The target was NADH dehydrogenase subunit E from Clostridia.

Target sequence (residues cited without a prefix): MKVQICIGSSCHLRGSETIVKTFNRLLKEEKLEAQVELCGSFCMGACSKGVSVKIGENIYHVKPEDAEDFFREVIRKEAAR

Starting antibody Fv (heavy chain H: and light chain L:, each numbered sequentially): VH: QVQLQESGPGLVKPSETLSLTCTVSGFSVSESYWHWVRQAPGKGLEWLGVIFDSGLTGYNTPFTSRLTISVDTSKNQFSLKLSSVTAADTAVYYCAREDDDALSHWGQGTLVTVSS VL: EIVLTQSPDFQSVTPKEKVTITCRASQSVDNYLHWYQQKPDQSPKLLIKHVTELVSGIPSRFSGSGSGTDFTLTINSLEAEDAATYYCQQNFGSSLTFGQGTKLEIK

Predicted starting complex, target first:
Amino acid sequence: MKVQICIGSSCHLRGSETIVKTFNRLLKEEKLEAQVELCGSFCMGACSKGVSVKIGENIYHVKPEDAEDFFREVIRKEAAR
Amino acid sequence: QVQLQESGPGLVKPSETLSLTCTVSGFSVSESYWHWVRQAPGKGLEWLGVIFDSGLTGYNTPFTSRLTISVDTSKNQFSLKLSSVTAADTAVYYCAREDDDALSHWGQGTLVTVSS
Amino acid sequence: EIVLTQSPDFQSVTPKEKVTITCRASQSVDNYLHWYQQKPDQSPKLLIKHVTELVSGIPSRFSGSGSGTDFTLTINSLEAEDAATYYCQQNFGSSLTFGQGTKLEIK
């Protein structure tokens, strides 16, 4: 599955680097690297709510402090399907 | 000040891999977003993909299975590999730097011809 | 994928006249729309970023306007050196696309 993370200038200011590092770490720890591909993306709007993360047709806004919970509740569950 | 220069073979055989390098001067390749764009003769501009400063990539959908963009920080370069080429891949290939969301700096372009 | 449709495809214009080129997006691109000029056998050159922001060194006769899905590039008093192909470009979301181009020639 693809997980697209906004790396655009606004999302960089909202902590996209932290989001990317957290997701990469958890993918390795949980051995999901074969099932999940992280991709960069341009701005998707509404970056004030958090870093935009797109999975399939859904767009989520993730704050850096919520990155681990988002990974477990959304990314990991989608990768298990 | 910032200059981009494409280099690589101008002729590639069908089914082989097209490989190009963009040499960056006046700026660190690790501190910006780098694009490849091509233009078939007499046609419009077509975006191929980007590599972000994080090392993540984004590829235009038709190319996701054939395209690899990578960075060599020791040489201050980024590169394009496009596998399984056909005559449809004949184009001028540009490298470009994204600054403030727009493609502010472009290389001069290099023509790549796919022919037997 | 977001498609950008430019109008017209081609225009023959007289010097000193006002020229407008339109770009319509198949869905909203917010303000992530930019304009480029490409002269024959040259690389594209960024003119305007974020719909209205004139790039340093670009003549003030160029301006941009619009929002959401409908955008316009204006050349207020055309000069002979403005003969070129013009492209709009968006980078909203997961893709970057260009319009098909508008070629301006001098009468």
């Amino acid at each position: 599955m693809k997980v697209q993370i906004c790396i655009g200038s606004s999302c960089h200011l909202r902590g996209s680097e932290t989001i990317v590092k957290t997701f990469n770490r958890l993918l390795k720890e949980e051995k999901l690297e074969a099932q999940v591909e992280l991709c960069g993306s341009f701005c998707m709007g509404a970056c004030s709510k958090g870093v935009s993360v797109k999975i399939g047709e859904n767009i989520y806004h993730v704050k850096p402090e919520d990155a681990e919970d988002f990974f477990r509740e959304v990314i990991r569950k989608e990768a298990a399907r | 000040q910032v200059q981009l220069q494409e280099s690589g073979p101008g002729l590639v055989k069908p089914s082989e891999t097209l490989s190009l390098t963009c040499t960056v001067s006046g700026f660190s390749v690790s501190e910006s977003y780098w694009h490849w764009v091509r233009q078939a003769p007499g046609k419009g501009l077509e975006w191929l993909g980007v590599i972000f400063d994080s090392g993540l990539t984004g590829y235009n959908t038709p190319f996701t299975s054939r395209l690899t963009i990578s960075v060599d920080t020791s040489k201050n370069q980024f590169s394009l590999k496009l596998s399984s080429v056909t005559a449809a891949d004949t184009a001028v290939y540009y490298c470009a730097r994204e600054d403030d969301d727009a493609l502010s700096h472009w290389g001069q372009g290099t023509l790549v011809t796919v022919s037997s | 994928e977001i498609v950008l449709t430019q109008s017209p495809d081609f225009q023959s214009v007289t010097p000193k006249e006002k020229v407008t080129i339109t770009c319509r997006a198949s869905q909203s691109v917010d303000n992530y729309l930019h304009w480029y000029q490409q002269k024959p056998d040259q690389s594209p050159k960024l003119l305007i970023k974020h719909v209205t922001e004139l790039v340093s060194g670009i003549p003030s006769r160029f301006s941009g306007s619009g929002s959401g899905t409908d955008f316009t590039l204006t050349i207020n008093s055309l000069e002979a050196e403005d003969a070129a192909t013009y492209y709009c470009q968006q980078n909203f979301g997961s893709s970057l696309t260009f319009g098909q181009g508008t070629k301006l020639e001098i009468k």

All structures and effects on binding were computed predictions, not measurements.

The first mutant was L:S95W, at a CDR-L3 serine that grazed target F42. With this substitution, the modelled complex seemed more loosely bound than the starting design, which remained the current lead. No reliable pose emerged, so the tryptophan's contacts were unknown; its bulk may have disturbed the loop.

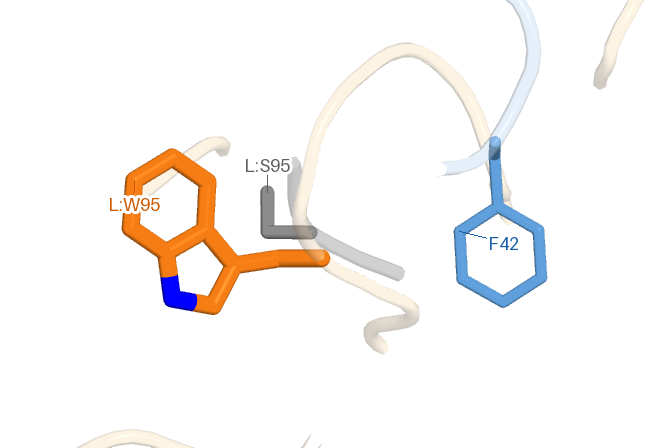
L:S95W beside target F42, with the old side chain in gray, the new one in orange and target residues in blue. Dashes in these pictures mark polar contacts in a single prediction; the discussion ignores those that don't recur across predictions.

L:S95G removed the same serine's side chain from the edge of F42. Upon this change, the complex was predicted to form less readily, and the serine stayed. The binder could not be placed with confidence. Since both a larger and a smaller residue fared worse, serine may have helped maintain the loop's shape.

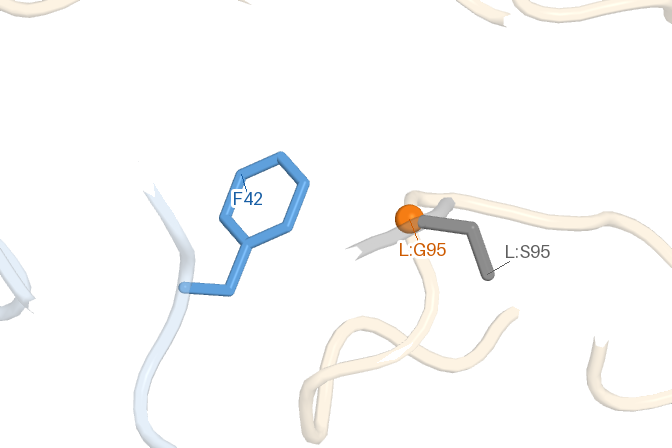
L:S95G overlaid on the starting design's pose, with target F42.

L:S95 was left alone in H:L56F, which replaced a CDR-H2 leucine resting against target I7, V20, L38, C39 and G40. The computed interaction lost strength against the current lead, and leucine was kept. The mutant's pose was uncertain, but a rigid aromatic ring plausibly fitted this largely nonpolar patch less well than a branched chain.

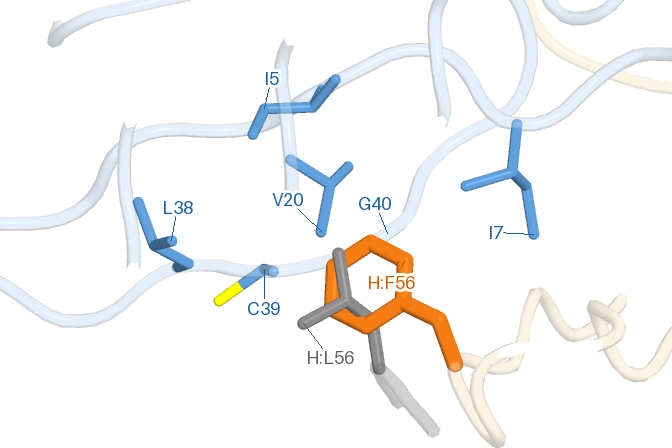
H:L56F among target I5, I7, V20, L38, C39 and G40.

L:N91Q lengthened a CDR-L3 side chain that lay against F42. Carrying it, the binder formed a stronger predicted interaction, and this mutant became the current lead. Glutamine still contacted F42, and H:V50 now met that residue too. The extra methylene may have let the two chains close more snugly around the ring while preserving a neutral amide.

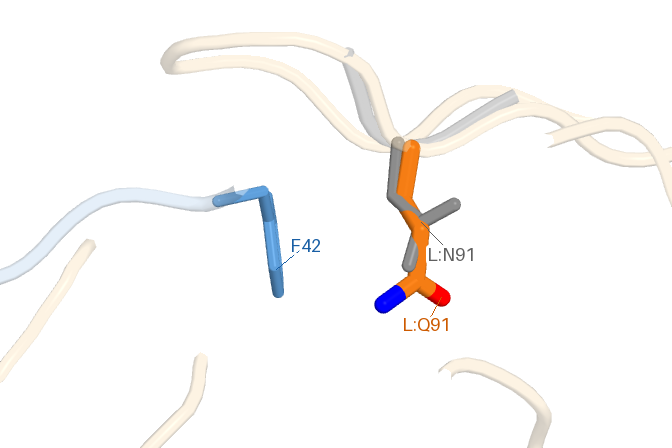
L:N91Q next to target F42.

On that background, L:G93F replaced a CDR-L3 glycine whose backbone hydrogen-bonded to the backbones of F42 and C43. The mutant was expected to lose affinity and was set aside. It gave no dependable pose. Glycine probably allowed a close approach or a backbone conformation that phenylalanine could not easily match.

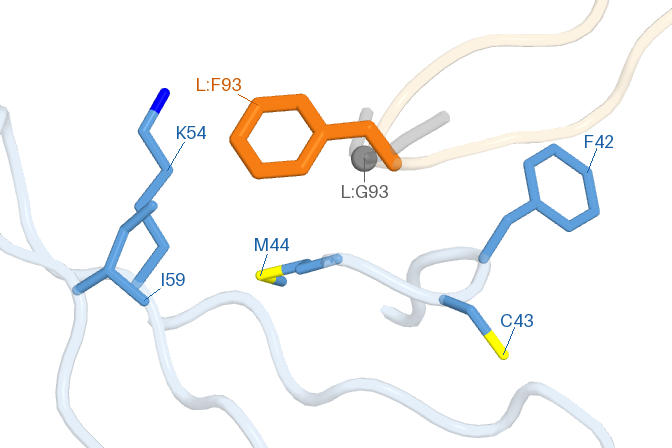
L:G93F with target F42, C43, M44, K54 and I59.

L:D30E extended a CDR-L1 aspartate that had no consistent contact with the target. According to the prediction, the binder was about as good at holding the target as before, and the current lead was unchanged. Glutamate brushed G45, while H:Y33 gained contact with G8 and L:Y32 a hydrogen bond to S10. These additions brought no evident benefit.

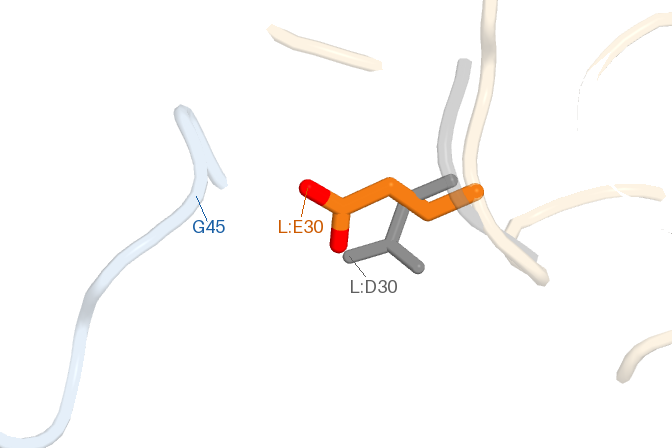
L:D30E near target G45.

H:E98Y changed a CDR-H3 glutamate that lightly touched F42. With tyrosine there, the modelled complex seemed more loosely bound, so glutamate was retained. No trustworthy pose was available to explain the loss, though an added ring might have crowded the residues around F42.

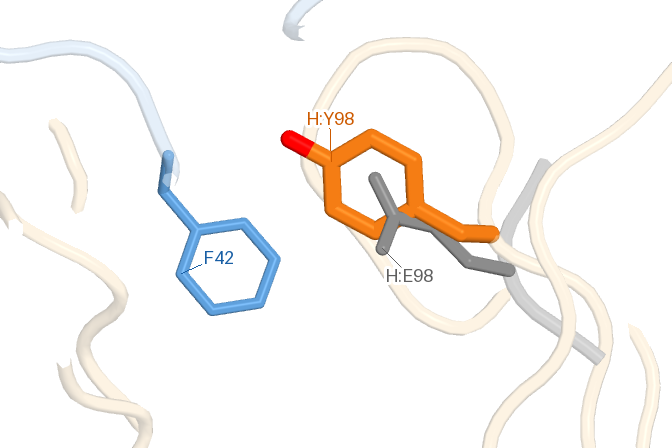
H:E98Y beside target F42.

H:Y33V replaced a CDR-H1 tyrosine that leaned on I7 and hydrogen-bonded to its backbone. Upon substitution, the complex was predicted to form about as readily, and the current lead stood. Valine lost the I7 contacts and only skimmed S9. However, H:E98 now hydrogen-bonded to the backbone and side chain of S9, and the H:D101 backbone also bonded to that serine. These CDR-H3 bonds may have offset the loss.

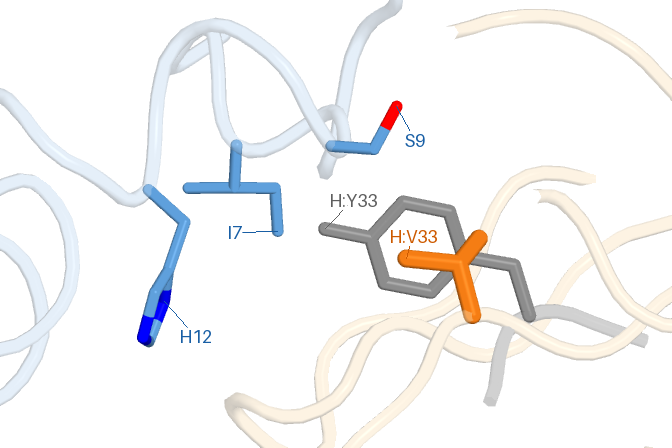
H:Y33V with target I7, S9 and H12.

H:S54V altered a CDR-H2 serine in marginal contact with I7. The computed interaction gained strength, and the substitution joined L:N91Q in the current lead. Valine sat against both I7 and E17. Its methyl groups probably extended the nonpolar face formed by H:F52 and H:L56, covering the isoleucine and perhaps the aliphatic part of the glutamate.

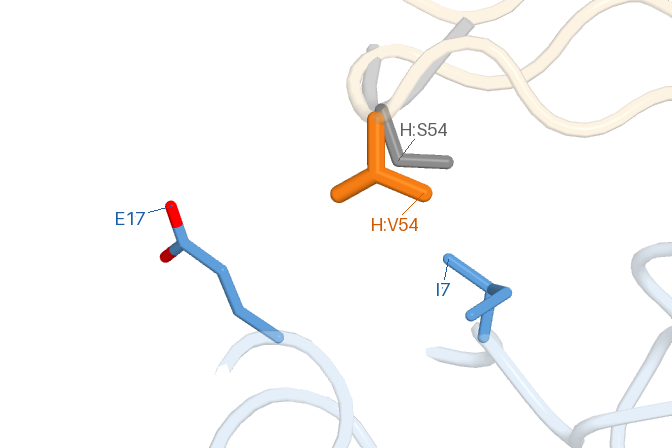
H:S54V with target I7 and E17.

L:S94R put a positive charge at a CDR-L3 position that grazed Q4, S41 and F42. Carrying arginine, the binder formed a weaker predicted interaction than the current lead, and the mutant was dropped. The same faint contacts persisted and did not explain the result. Repulsion from nearby target K54 was one possibility.

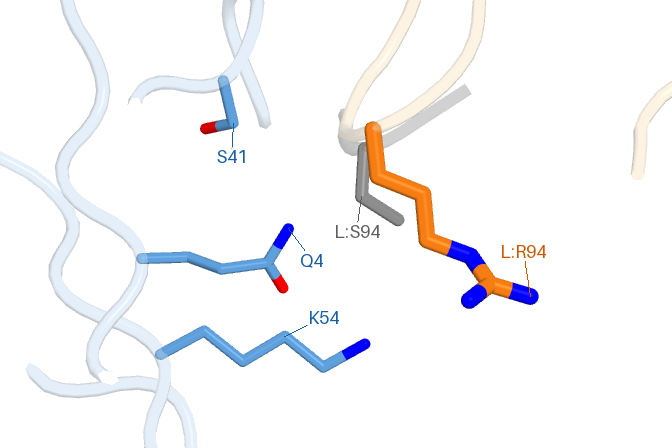
L:S94R near target Q4, S41 and K54.

L:S94D gave the same serine position, beside Q4, S41 and F42, a negative charge. This mutant was expected to keep roughly the affinity of the current lead and was not adopted. Aspartate preserved the light contacts and just reached K54, perhaps too loosely for the opposite charges to add much.

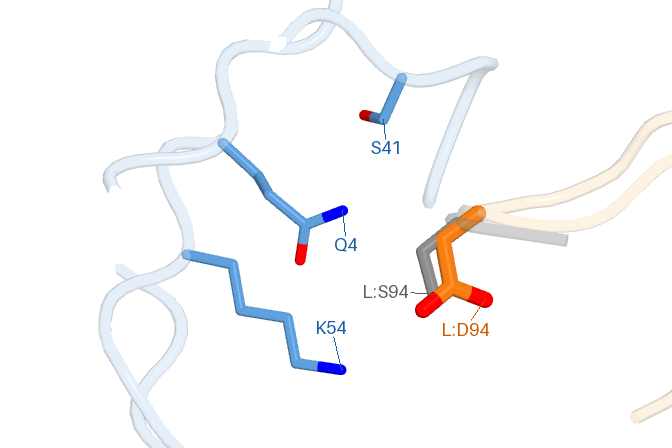
L:S94D near target Q4, S41 and K54.

H:L56E exchanged the CDR-H2 leucine lying on I7, V20 and the L38 to G40 strand for glutamate. According to the prediction, this made the binder far worse at holding the target, and leucine again stayed. The binding geometry was unresolved. Burying a carboxylate on this nonpolar surface would likely cost hydration as well as leucine's packing.

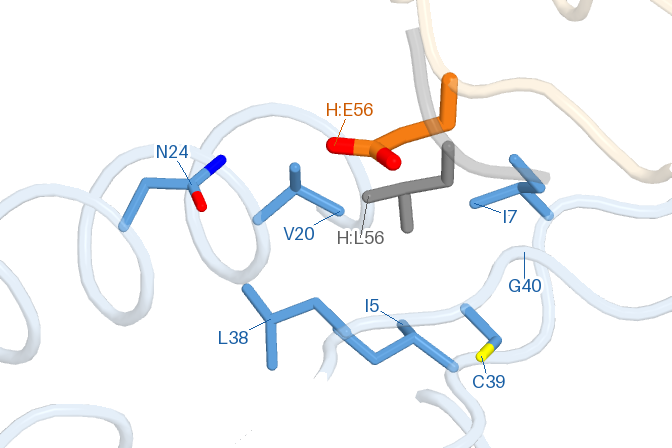
H:L56E among target I5, I7, V20, N24, L38, C39 and G40.

L:S94L placed a hydrophobic residue where serine had skimmed Q4, S41 and F42. With leucine, the modelled complex seemed about as tightly bound, leaving the current lead in place. The new side chain settled against Q4 and K54. Contact with these flexible polar residues probably offered little hydrophobic reward.

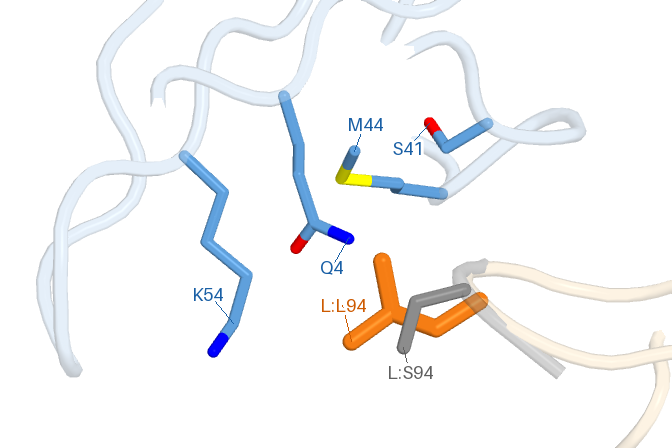
L:S94L with target Q4, S41, M44 and K54.

L:Q91R replaced the CDR-L3 glutamine that had been carried forward, which rested on F42. Upon this substitution, the complex was predicted to form less readily, and glutamine was kept. Arginine still lay against F42, so contact alone did not account for the difference. Its length and charge may have been awkward in the close quarters around the ring.

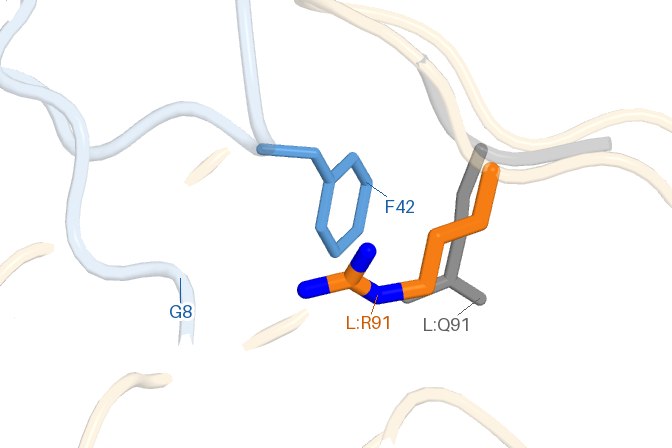
L:Q91R with target G8 and F42.

H:Y33H put a smaller ring in place of the CDR-H1 tyrosine that contacted I7 and bonded to its backbone. The computed interaction gained a great deal of strength, and this mutant became the current lead. Histidine kept the hydrogen bond without the packing against I7, and in this design H:D101 bonded to the backbone and side chain of S9. Histidine may have left room for CDR-H3 to approach, as valine seemed to, while preserving the bond that valine could not make.

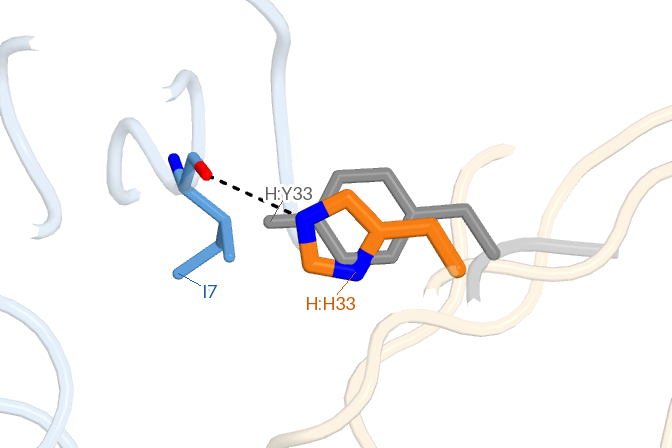
H:Y33H beside target I7.

The best design of the series combined L:N91Q+H:S54V+H:Y33H. It was predicted to bind far better than the starting design, with moderate confidence in the modelled interface.

Final sequence: VH: QVQLQESGPGLVKPSETLSLTCTVSGFSVSESHWHWVRQAPGKGLEWLGVIFDVGLTGYNTPFTSRLTISVDTSKNQFSLKLSSVTAADTAVYYCAREDDDALSHWGQGTLVTVSS VL: EIVLTQSPDFQSVTPKEKVTITCRASQSVDNYLHWYQQKPDQSPKLLIKHVTELVSGIPSRFSGSGSGTDFTLTINSLEAEDAATYYCQQQFGSSLTFGQGTKLEIK

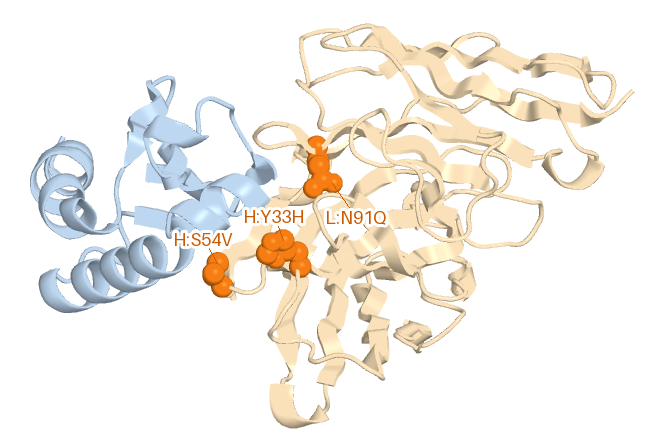
The whole final complex, with the target in pale blue, the binder in pale orange and the side chains changed by L:N91Q+H:S54V+H:Y33H as orange spheres.

Overall, the predictions favored a binder that surrounded target F42, here with H:H35, H:W47, H:V50, H:F52, L:Q91 and L:L96. At L:91, neutral glutamine was preferred over both shorter asparagine and charged arginine. Backbone hydrogen bonds from H:T57 to G40 and from L:G93 to F42 and C43 flanked this site, while L:Y32 met C43 and L:F92 covered C43 to G45. On the patch around I7, V20 and L38, the predictions favored branched aliphatic side chains, valine at H:54 and leucine at H:56. At H:33 they favored a compact residue able to hydrogen-bond to the I7 backbone.

The change they disfavored most was a negative charge at H:56. They also argued against aromatic replacements at H:56, H:98, L:93 and L:95, glycine at L:95, and arginine at L:91 or L:94. Extra peripheral contacts from L:30 or L:94 brought no clear predicted gain.